Researcher: The target is the Rap1a immunity protein domain-containing protein from Comamonas.

Target sequence: MRAFQGTAALLVALFCGPHLHAQQITGNELYQWLSEAKSSQAGITSDGQQTNIARGYVLGVTETLVSSKIICIPDGITRDQILDIMPMMLHAQPQLRHLNANRLVASALHDVFPCKPK

Starting nanobody, numbered sequentially: QVQLVESGGGLVQAGGSLRLSCTASGRTSSLVAVAWFRQAPGKERDRVSAIWRKYGTTWYHDSVKGRFTISRDNAKNTVYLQMNSLKPEDTAVYYCAAAEGGGGSSPEDYDYWGQGTQVTVSS

This is the structural model for those sequences.
Amino acid sequence: MRAFQGTAALLVALFCGPHLHAQQITGNELYQWLSEAKSSQAGITSDGQQTNIARGYVLGVTETLVSSKIICIPDGITRDQILDIMPMMLHAQPQLRHLNANRLVASALHDVFPCKPK
Amino acid sequence: QVQLVESGGGLVQAGGSLRLSCTASGRTSSLVAVAWFRQAPGKERDRVSAIWRKYGTTWYHDSVKGRFTISRDNAKNTVYLQMNSLKPEDTAVYYCAAAEGGGGSSPEDYDYWGQGTQVTVSS
Repeated sequence: MRAFQGTAALLVALFCGPHLHAQQITGNELYQWLSEAKSSQAGITSDGQQTNIARGYVLGVTETLVSSKIICIPDGITRDQILDIMPMMLHAQPQLRHLNANRLVASALHDVFPCKPK
Repeated sequence: QVQLVESGGGLVQAGGSLRLSCTASGRTSSLVAVAWFRQAPGKERDRVSAIWRKYGTTWYHDSVKGRFTISRDNAKNTVYLQMNSLKPEDTAVYYCAAAEGGGGSSPEDYDYWGQGTQVTVSS
């Protein structure tokens, strides 16, 4: 008689939590994923895929803001420097991390790279 | 309406250190970015480092990364350039510049300028 009492209970573990996080990007996810990108150990973990999604997200919002002339990125600023702004802002303002990431990116980049006043 | 005053330049042996200061006065709340430029004899002014008002954002030219550190003291309206491990090729007049926009790599992107301070690195 084999005693696999634990195995049957594990087959019913259904939950929705991971799907909820994958549907929305807030400052919490952005902070976690971009801060982990600075780790030398990013190559094998599942966080590597989320880090790349977060980087693409920030750069995509940035490109839209530049083309709409909402922000003005000076020459010489690299993509990595733009990406570094987000964890710095989110570290400084943890009370805002629950907000939608697109608005946080827009606010942070506008604060750093406003276009010259007319 | 903004004045910038540099200090801290001088003569130093290779491998030594200097700290430059740039103190702003006047309507400084309009400033978004401060940069250090340098100009060696016969060369154009090149941006060495920059600091933005928000979120600790900084930039360094590749030739000074790891050796120079830019920082800001908001209470004193002062930006610093700590220059370590100095080399003869760092010899130049160093200028502080400030912009009401995001700045840039070109001198034309900056609205206010200091008088410059000489840095000479002897071997």

All structures and changes in binding here are computed predictions, and none has been confirmed by measurement.

Researcher: What does Y55N do in the binder's CDR2?

Modeller: Computed binding goes down sharply. Y55 rests against M89, A108 and V112 on the target's helices and hydrogen-bonds to the target's D111. With asparagine, the binder has no reliable placement. A short polar side chain probably cannot cover that hydrophobic patch, and the starting design remains the reference.

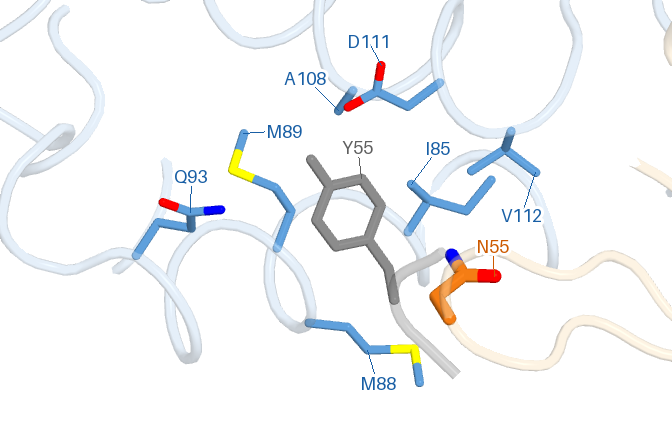
Y55N near the target's M89, A108, D111 and V112, with the old side chain gray, the new one orange and target residues blue. In every panel, a dashed line is a polar contact in that particular model; the description keeps to bonds found in a majority of the models.

Researcher: And Y55F, which keeps the ring?

Modeller: It too is predicted to bind much worse, and is not kept. Phenylalanine lacks only the hydroxyl, yet no dependable complex emerges. Losing the hydrogen bond to the target's D111 is one possible cause, though there is no trustworthy structure to show it.

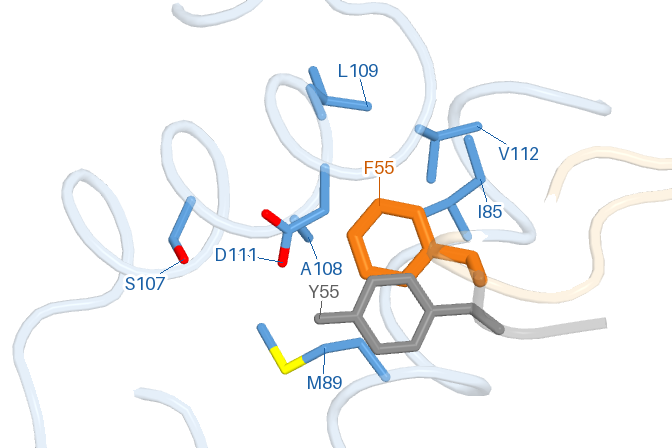
Y55F beside the target's M89, A108, D111 and V112.

Researcher: What about G102N in CDR3?

Modeller: Predicted affinity decreases greatly, so the reference stands. The backbone of G102 hydrogen-bonds to the backbone of P114, in a target loop. Asparagine could in principle keep that bond, but the variant's position on the target is uncertain, and the contacts do not say why.

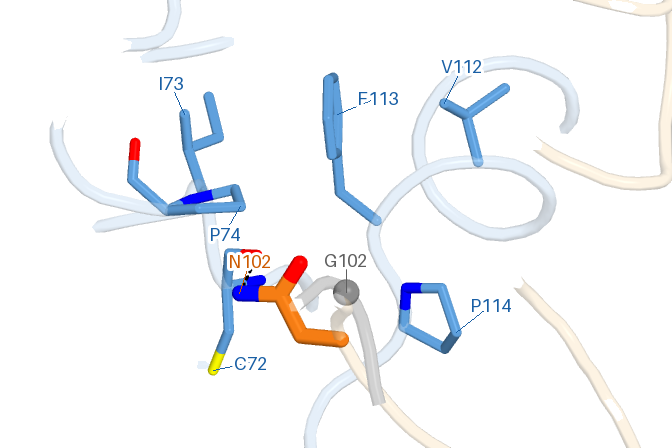
G102N with the target's C72, P74, F113 and P114.

Researcher: How does D109T fare, further along CDR3?

Modeller: The binder is less likely to bind, by the model. Its D109 lies near the target's D75, so a neutral threonine might be expected to relieve repulsion between the two negative charges. Instead the binding mode becomes uncertain, which that contact does not explain. Aspartate stays.

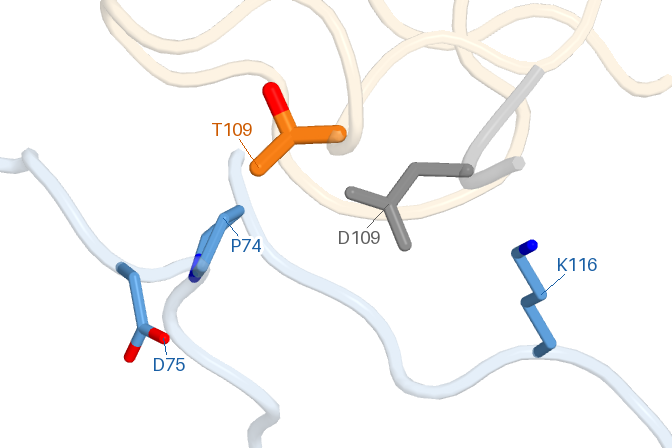
D109T near the target's P74, D75 and K116.

Researcher: What happens with T57V+G103M?

Modeller: The pair is predicted to diminish binding severely and is dropped. T57 in CDR2 leans on the target's I85 and V112, while G103 in CDR3 only grazes the target's P74. Valine is a nonpolar counterpart of threonine, and methionine adds a long side chain where there was none. With both changed and no credible complex, neither can be singled out.

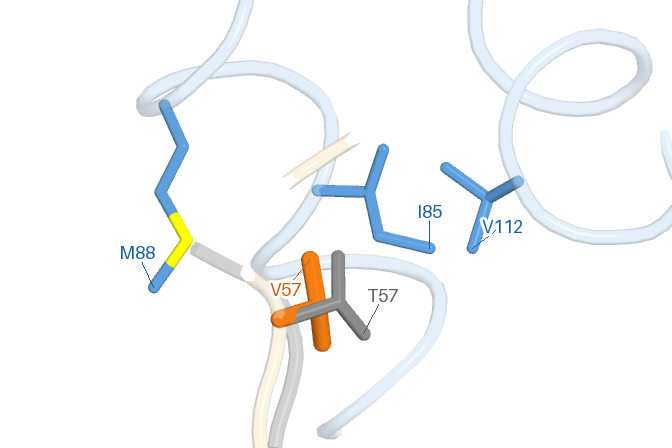
T57V beside the target's I85, M88 and V112.

Researcher: And G102N+G103S?

Modeller: Computed binding goes up, and this becomes the reference. Where G102 offered a backbone bond to the target's P114, N102 also lies against C72 and K116 and hydrogen-bonds to the K116 backbone. S103, like the glycine before it, hardly reaches P74.

In CDR2, K54 gains a salt bridge to the target's D111 and contact with V112, and T57 meets Q81. Meanwhile Y55 leaves A108, and W59 loses its hydrogen bond to the G76 backbone. Since G102N alone was unfavorable, serine may shape the loop so that asparagine fits, although G103S has no trial of its own.

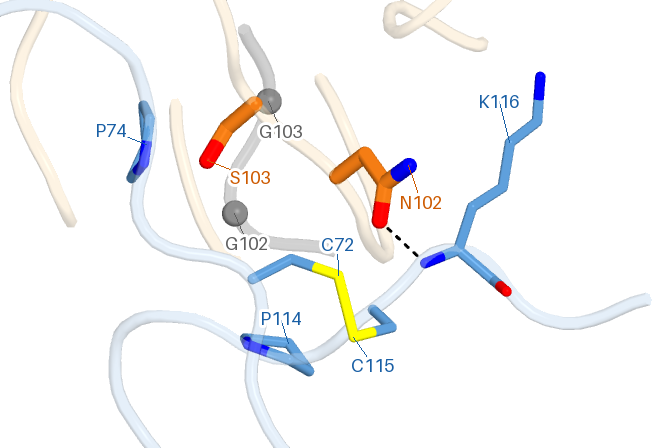
G102N+G103S with the target's C72, P74, P114, C115 and K116.

Researcher: What does G104Y do on that reference?

Modeller: Predicted affinity falls a long way, so G104 stays. The glycine only brushes the target's P74, and with tyrosine the binder finds no convincing placement. This part of CDR3 may need glycine's flexibility or lack room for a ring.

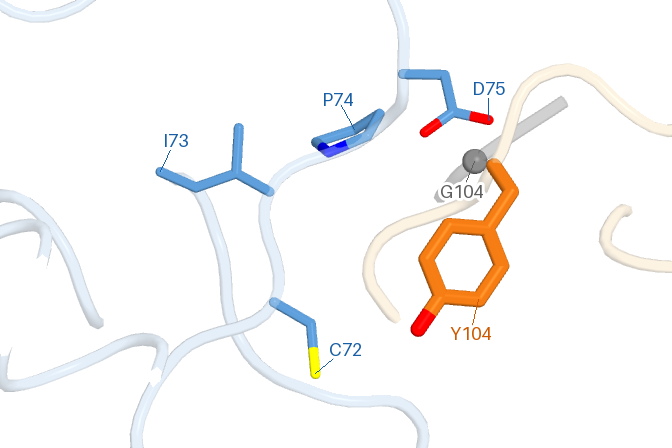
G104Y near the target's C72, I73, P74 and D75.

Researcher: How does Y55F behave in this background?

Modeller: Again it is predicted to bind far worse and is discarded. Y55 now sits among the target's I85, M88, M89 and V112, and phenylalanine yields no reliable complex. Tyrosine shows no steady hydrogen bond in this reference, so the bond to the target's D111 cannot be the whole explanation. The hydroxyl seems to matter for a reason the contacts leave open.

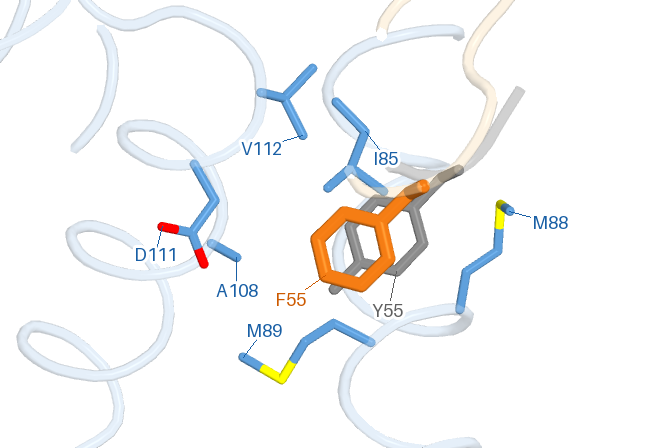
Y55F among the target's I85, M88, M89 and V112.

Researcher: What about G101F in CDR3?

Modeller: By the model, that binder is much less likely to bind, and the reference is unchanged. G101 skims the target's P114, C115 and K116, whereas the phenylalanine variant cannot be placed with confidence. A side chain here may crowd the target loop or restrict the binder's backbone next to N102.

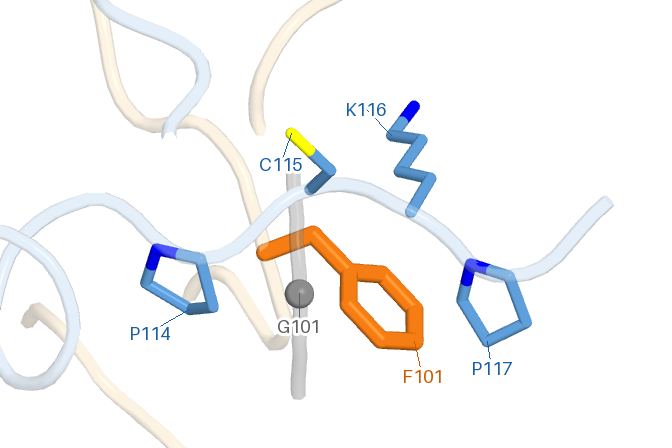
G101F against the target's P114, C115, K116 and P117.

Researcher: What comes of T57I?

Modeller: It is predicted to boost binding greatly and joins G102N+G103S in the new reference. T57 was touching the target's polar Q81, while isoleucine settles against I85 and F113. Trading a hydroxyl for a larger, branched hydrocarbon plausibly suits those two nonpolar residues.

The rest of the interface adjusts too. The binder's R53 gains a salt bridge to the target's D111 and a hydrogen bond to its backbone, and the backbone of the binder's D109 bonds to K116. K54 gives up its contact with the target's V112.

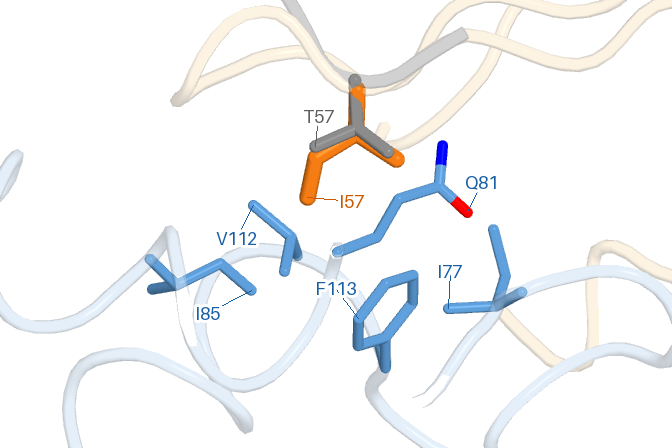
T57I with the target's Q81, I85, V112 and F113.

Researcher: And S103L?

Modeller: Computed binding goes down, so serine is retained. S103 has only marginal contact with the target's P74, while leucine reaches K116. However, the binder's N102 loses both its packing and its hydrogen bond with K116 and shifts toward P74 and F113. I57 also exchanges the target's F113 for Q81. Leucine appears to win its contact by displacing more useful ones.

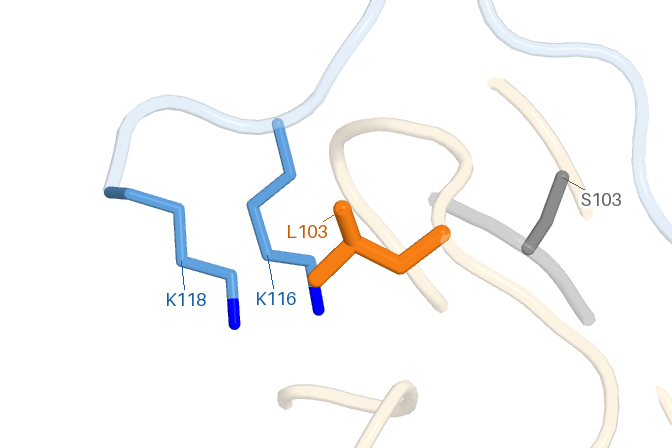
S103L near the target's K116 and K118.

Researcher: What is the prediction for I57W+G101S?

Modeller: Predicted affinity decreases steeply, and neither replacement is kept. The reference has I57 against the target's I85 and F113, and G101 lightly touching P114 through K116. The variant has no dependable binding mode. Tryptophan may be too bulky for the space isoleucine fills, but this trial cannot separate its effect from serine's.

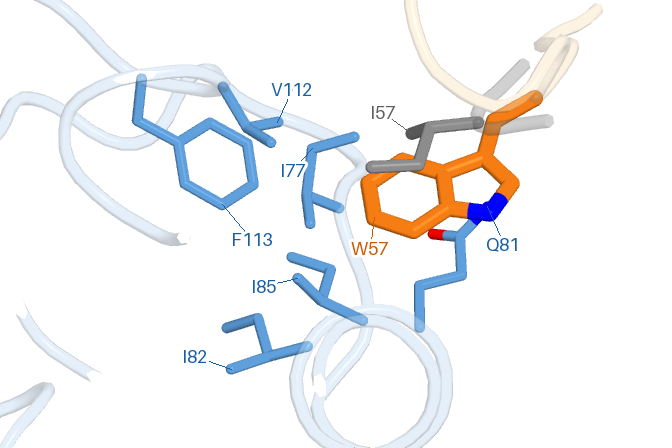
I57W among the target's I77, Q81, I85, V112 and F113.

Researcher: How about R53Y+Y55P in CDR2?

Modeller: That design is predicted to bind much worse and is set aside. R53 held the target's D111 by a salt bridge and a hydrogen bond to its backbone, whereas Y53 makes no lasting contact. Y55 covered the target's I85, M88, M89 and V112, but proline reaches only M88. The binder's K54 loses its salt bridge as well. Charge pairing and hydrophobic cover disappear together, so either replacement, or both, could be responsible.

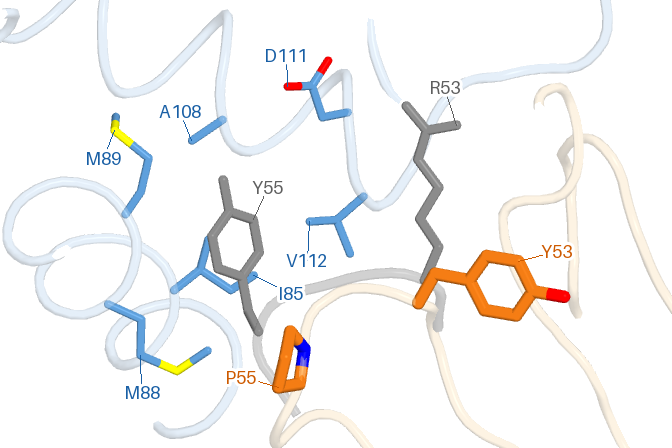
R53Y+Y55P with the target's I85, M88, M89, D111 and V112.

Researcher: What does R53K do?

Modeller: Computed binding is essentially unchanged, and the reference keeps arginine. Lysine preserves the salt bridge to the target's D111 but not the hydrogen bond to its backbone. That suggests the extra bond adds little as long as the positive charge remains.

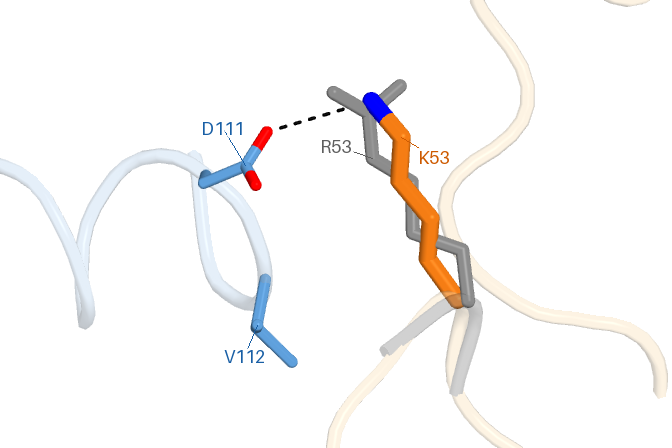
R53K beside the target's D111 and V112.

Researcher: And Y55R+G101K?

Modeller: The binder becomes far less likely to bind, by the model, so both are dropped. No reliable complex forms to show the new contacts. Arginine would put a charge where Y55 meets the target's hydrophobic I85, M88, M89 and V112. Lysine would put another where G101 passes close to the target's positive K116. Both are plausible mismatches, but their shares are unknown.

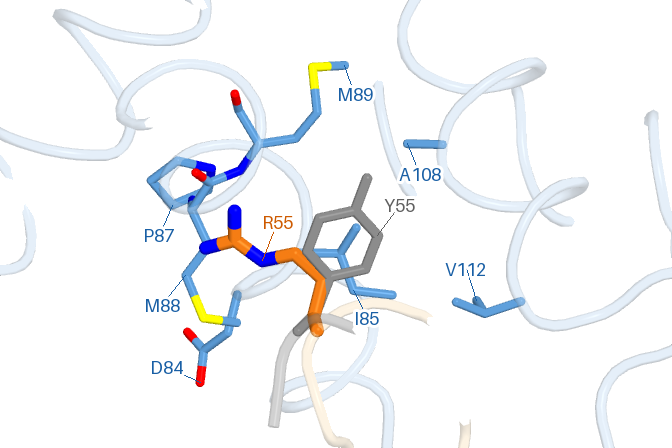
Y55R near the target's I85, M88, M89 and V112.

Researcher: What happens with G101Y+E108Y in CDR3?

Modeller: They are predicted to diminish binding strongly, and the reference holds. Y101 turns glycine's glancing contact into packing against the target's C115, K116 and P117. Y108 has no steady partner, where E108 just reached K116. The binder's N102 gains contacts with P74 and F113 and a hydrogen bond to the C72 backbone.

In CDR2, though, R53 loses both links to the target's D111, and I57 loses F113. The gains in CDR3 may come at the cost of how CDR2 sits, although neither tyrosine can be blamed individually.

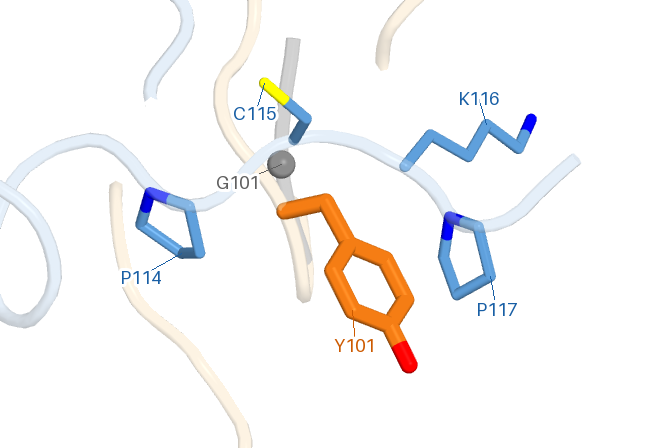
G101Y against the target's P114, C115, K116 and P117.

Researcher: What about G101S alone?

Modeller: Predicted affinity decreases, so glycine stays. Serine presses on the target's C115 and K116, which glycine only skimmed, but the backbone of the binder's D109 loses its hydrogen bond to K116. Even a small side chain seems to disturb this junction. The drop is smaller than with I57W+G101S, suggesting that tryptophan added a penalty of its own there.

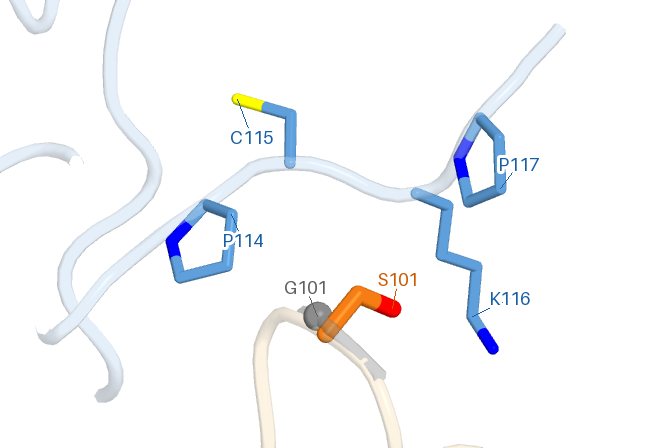
G101S beside the target's P114, C115, K116 and P117.

Researcher: And I57L+S103G?

Modeller: Computed binding goes down, and the pair is not adopted. Leucine keeps isoleucine's contacts with the target's I85 and F113 and adds Q81, while glycine, like serine, scarcely meets P74. The binder's K54 regains V112 and S105 hydrogen-bonds to D75, but N102 loses its hydrogen bond to the K116 backbone. This fits the idea that S103 supports N102, though leucine's different shape could also contribute.

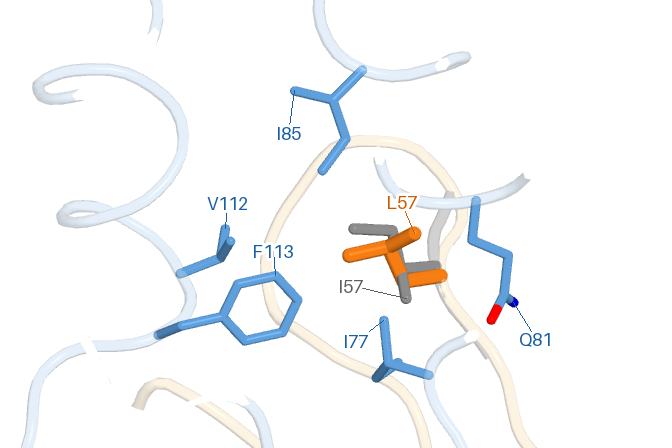
I57L with the target's Q81, I85, V112 and F113.

Researcher: Which design comes out best overall?

Modeller: The one carrying T57I+G102N+G103S. It is predicted to bind far better than the starting nanobody, and its interface is modelled with confidence.

Final sequence: QVQLVESGGGLVQAGGSLRLSCTASGRTSSLVAVAWFRQAPGKERDRVSAIWRKYGITWYHDSVKGRFTISRDNAKNTVYLQMNSLKPEDTAVYYCAAAEGNSGSSPEDYDYWGQGTQVTVSS

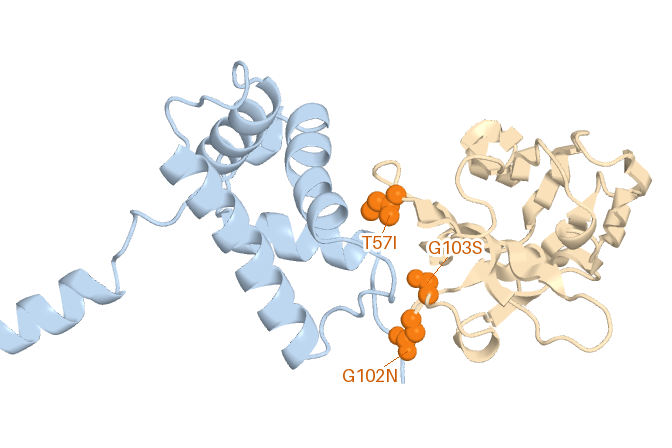
The whole final complex, with the target pale blue, the binder pale orange and the side chains that differ from the start as orange spheres.

Researcher: What does this target want from a binder?

Modeller: In CDR2, the predictions favor hydrophobic cover with positive charge beside it. Tyrosine at 55 covers the target's I85, M88, M89 and V112, and even phenylalanine is a poor substitute. Isoleucine at 57 fits I85 and F113, while W52 lies against P74, I77, V112 and F113. Arginine or lysine at 53, along with K54, pairs with the target's D111.

In CDR3, they favor small residues that follow the target's loop from P114 to K116. That means asparagine at 102 for hydrogen bonding, accompanied by serine at 103, with glycines at 101 and 104. The binder's D109 and D111 hold the target's K116 through a backbone hydrogen bond and a salt bridge, respectively.

The predictions argue against replacing Y55, adding a side chain at 101, putting bulk at 103 or 104, and probably a large ring at 57. Extra contacts are not favored when they cost the binder its existing hold on the target's D111, F113 or K116.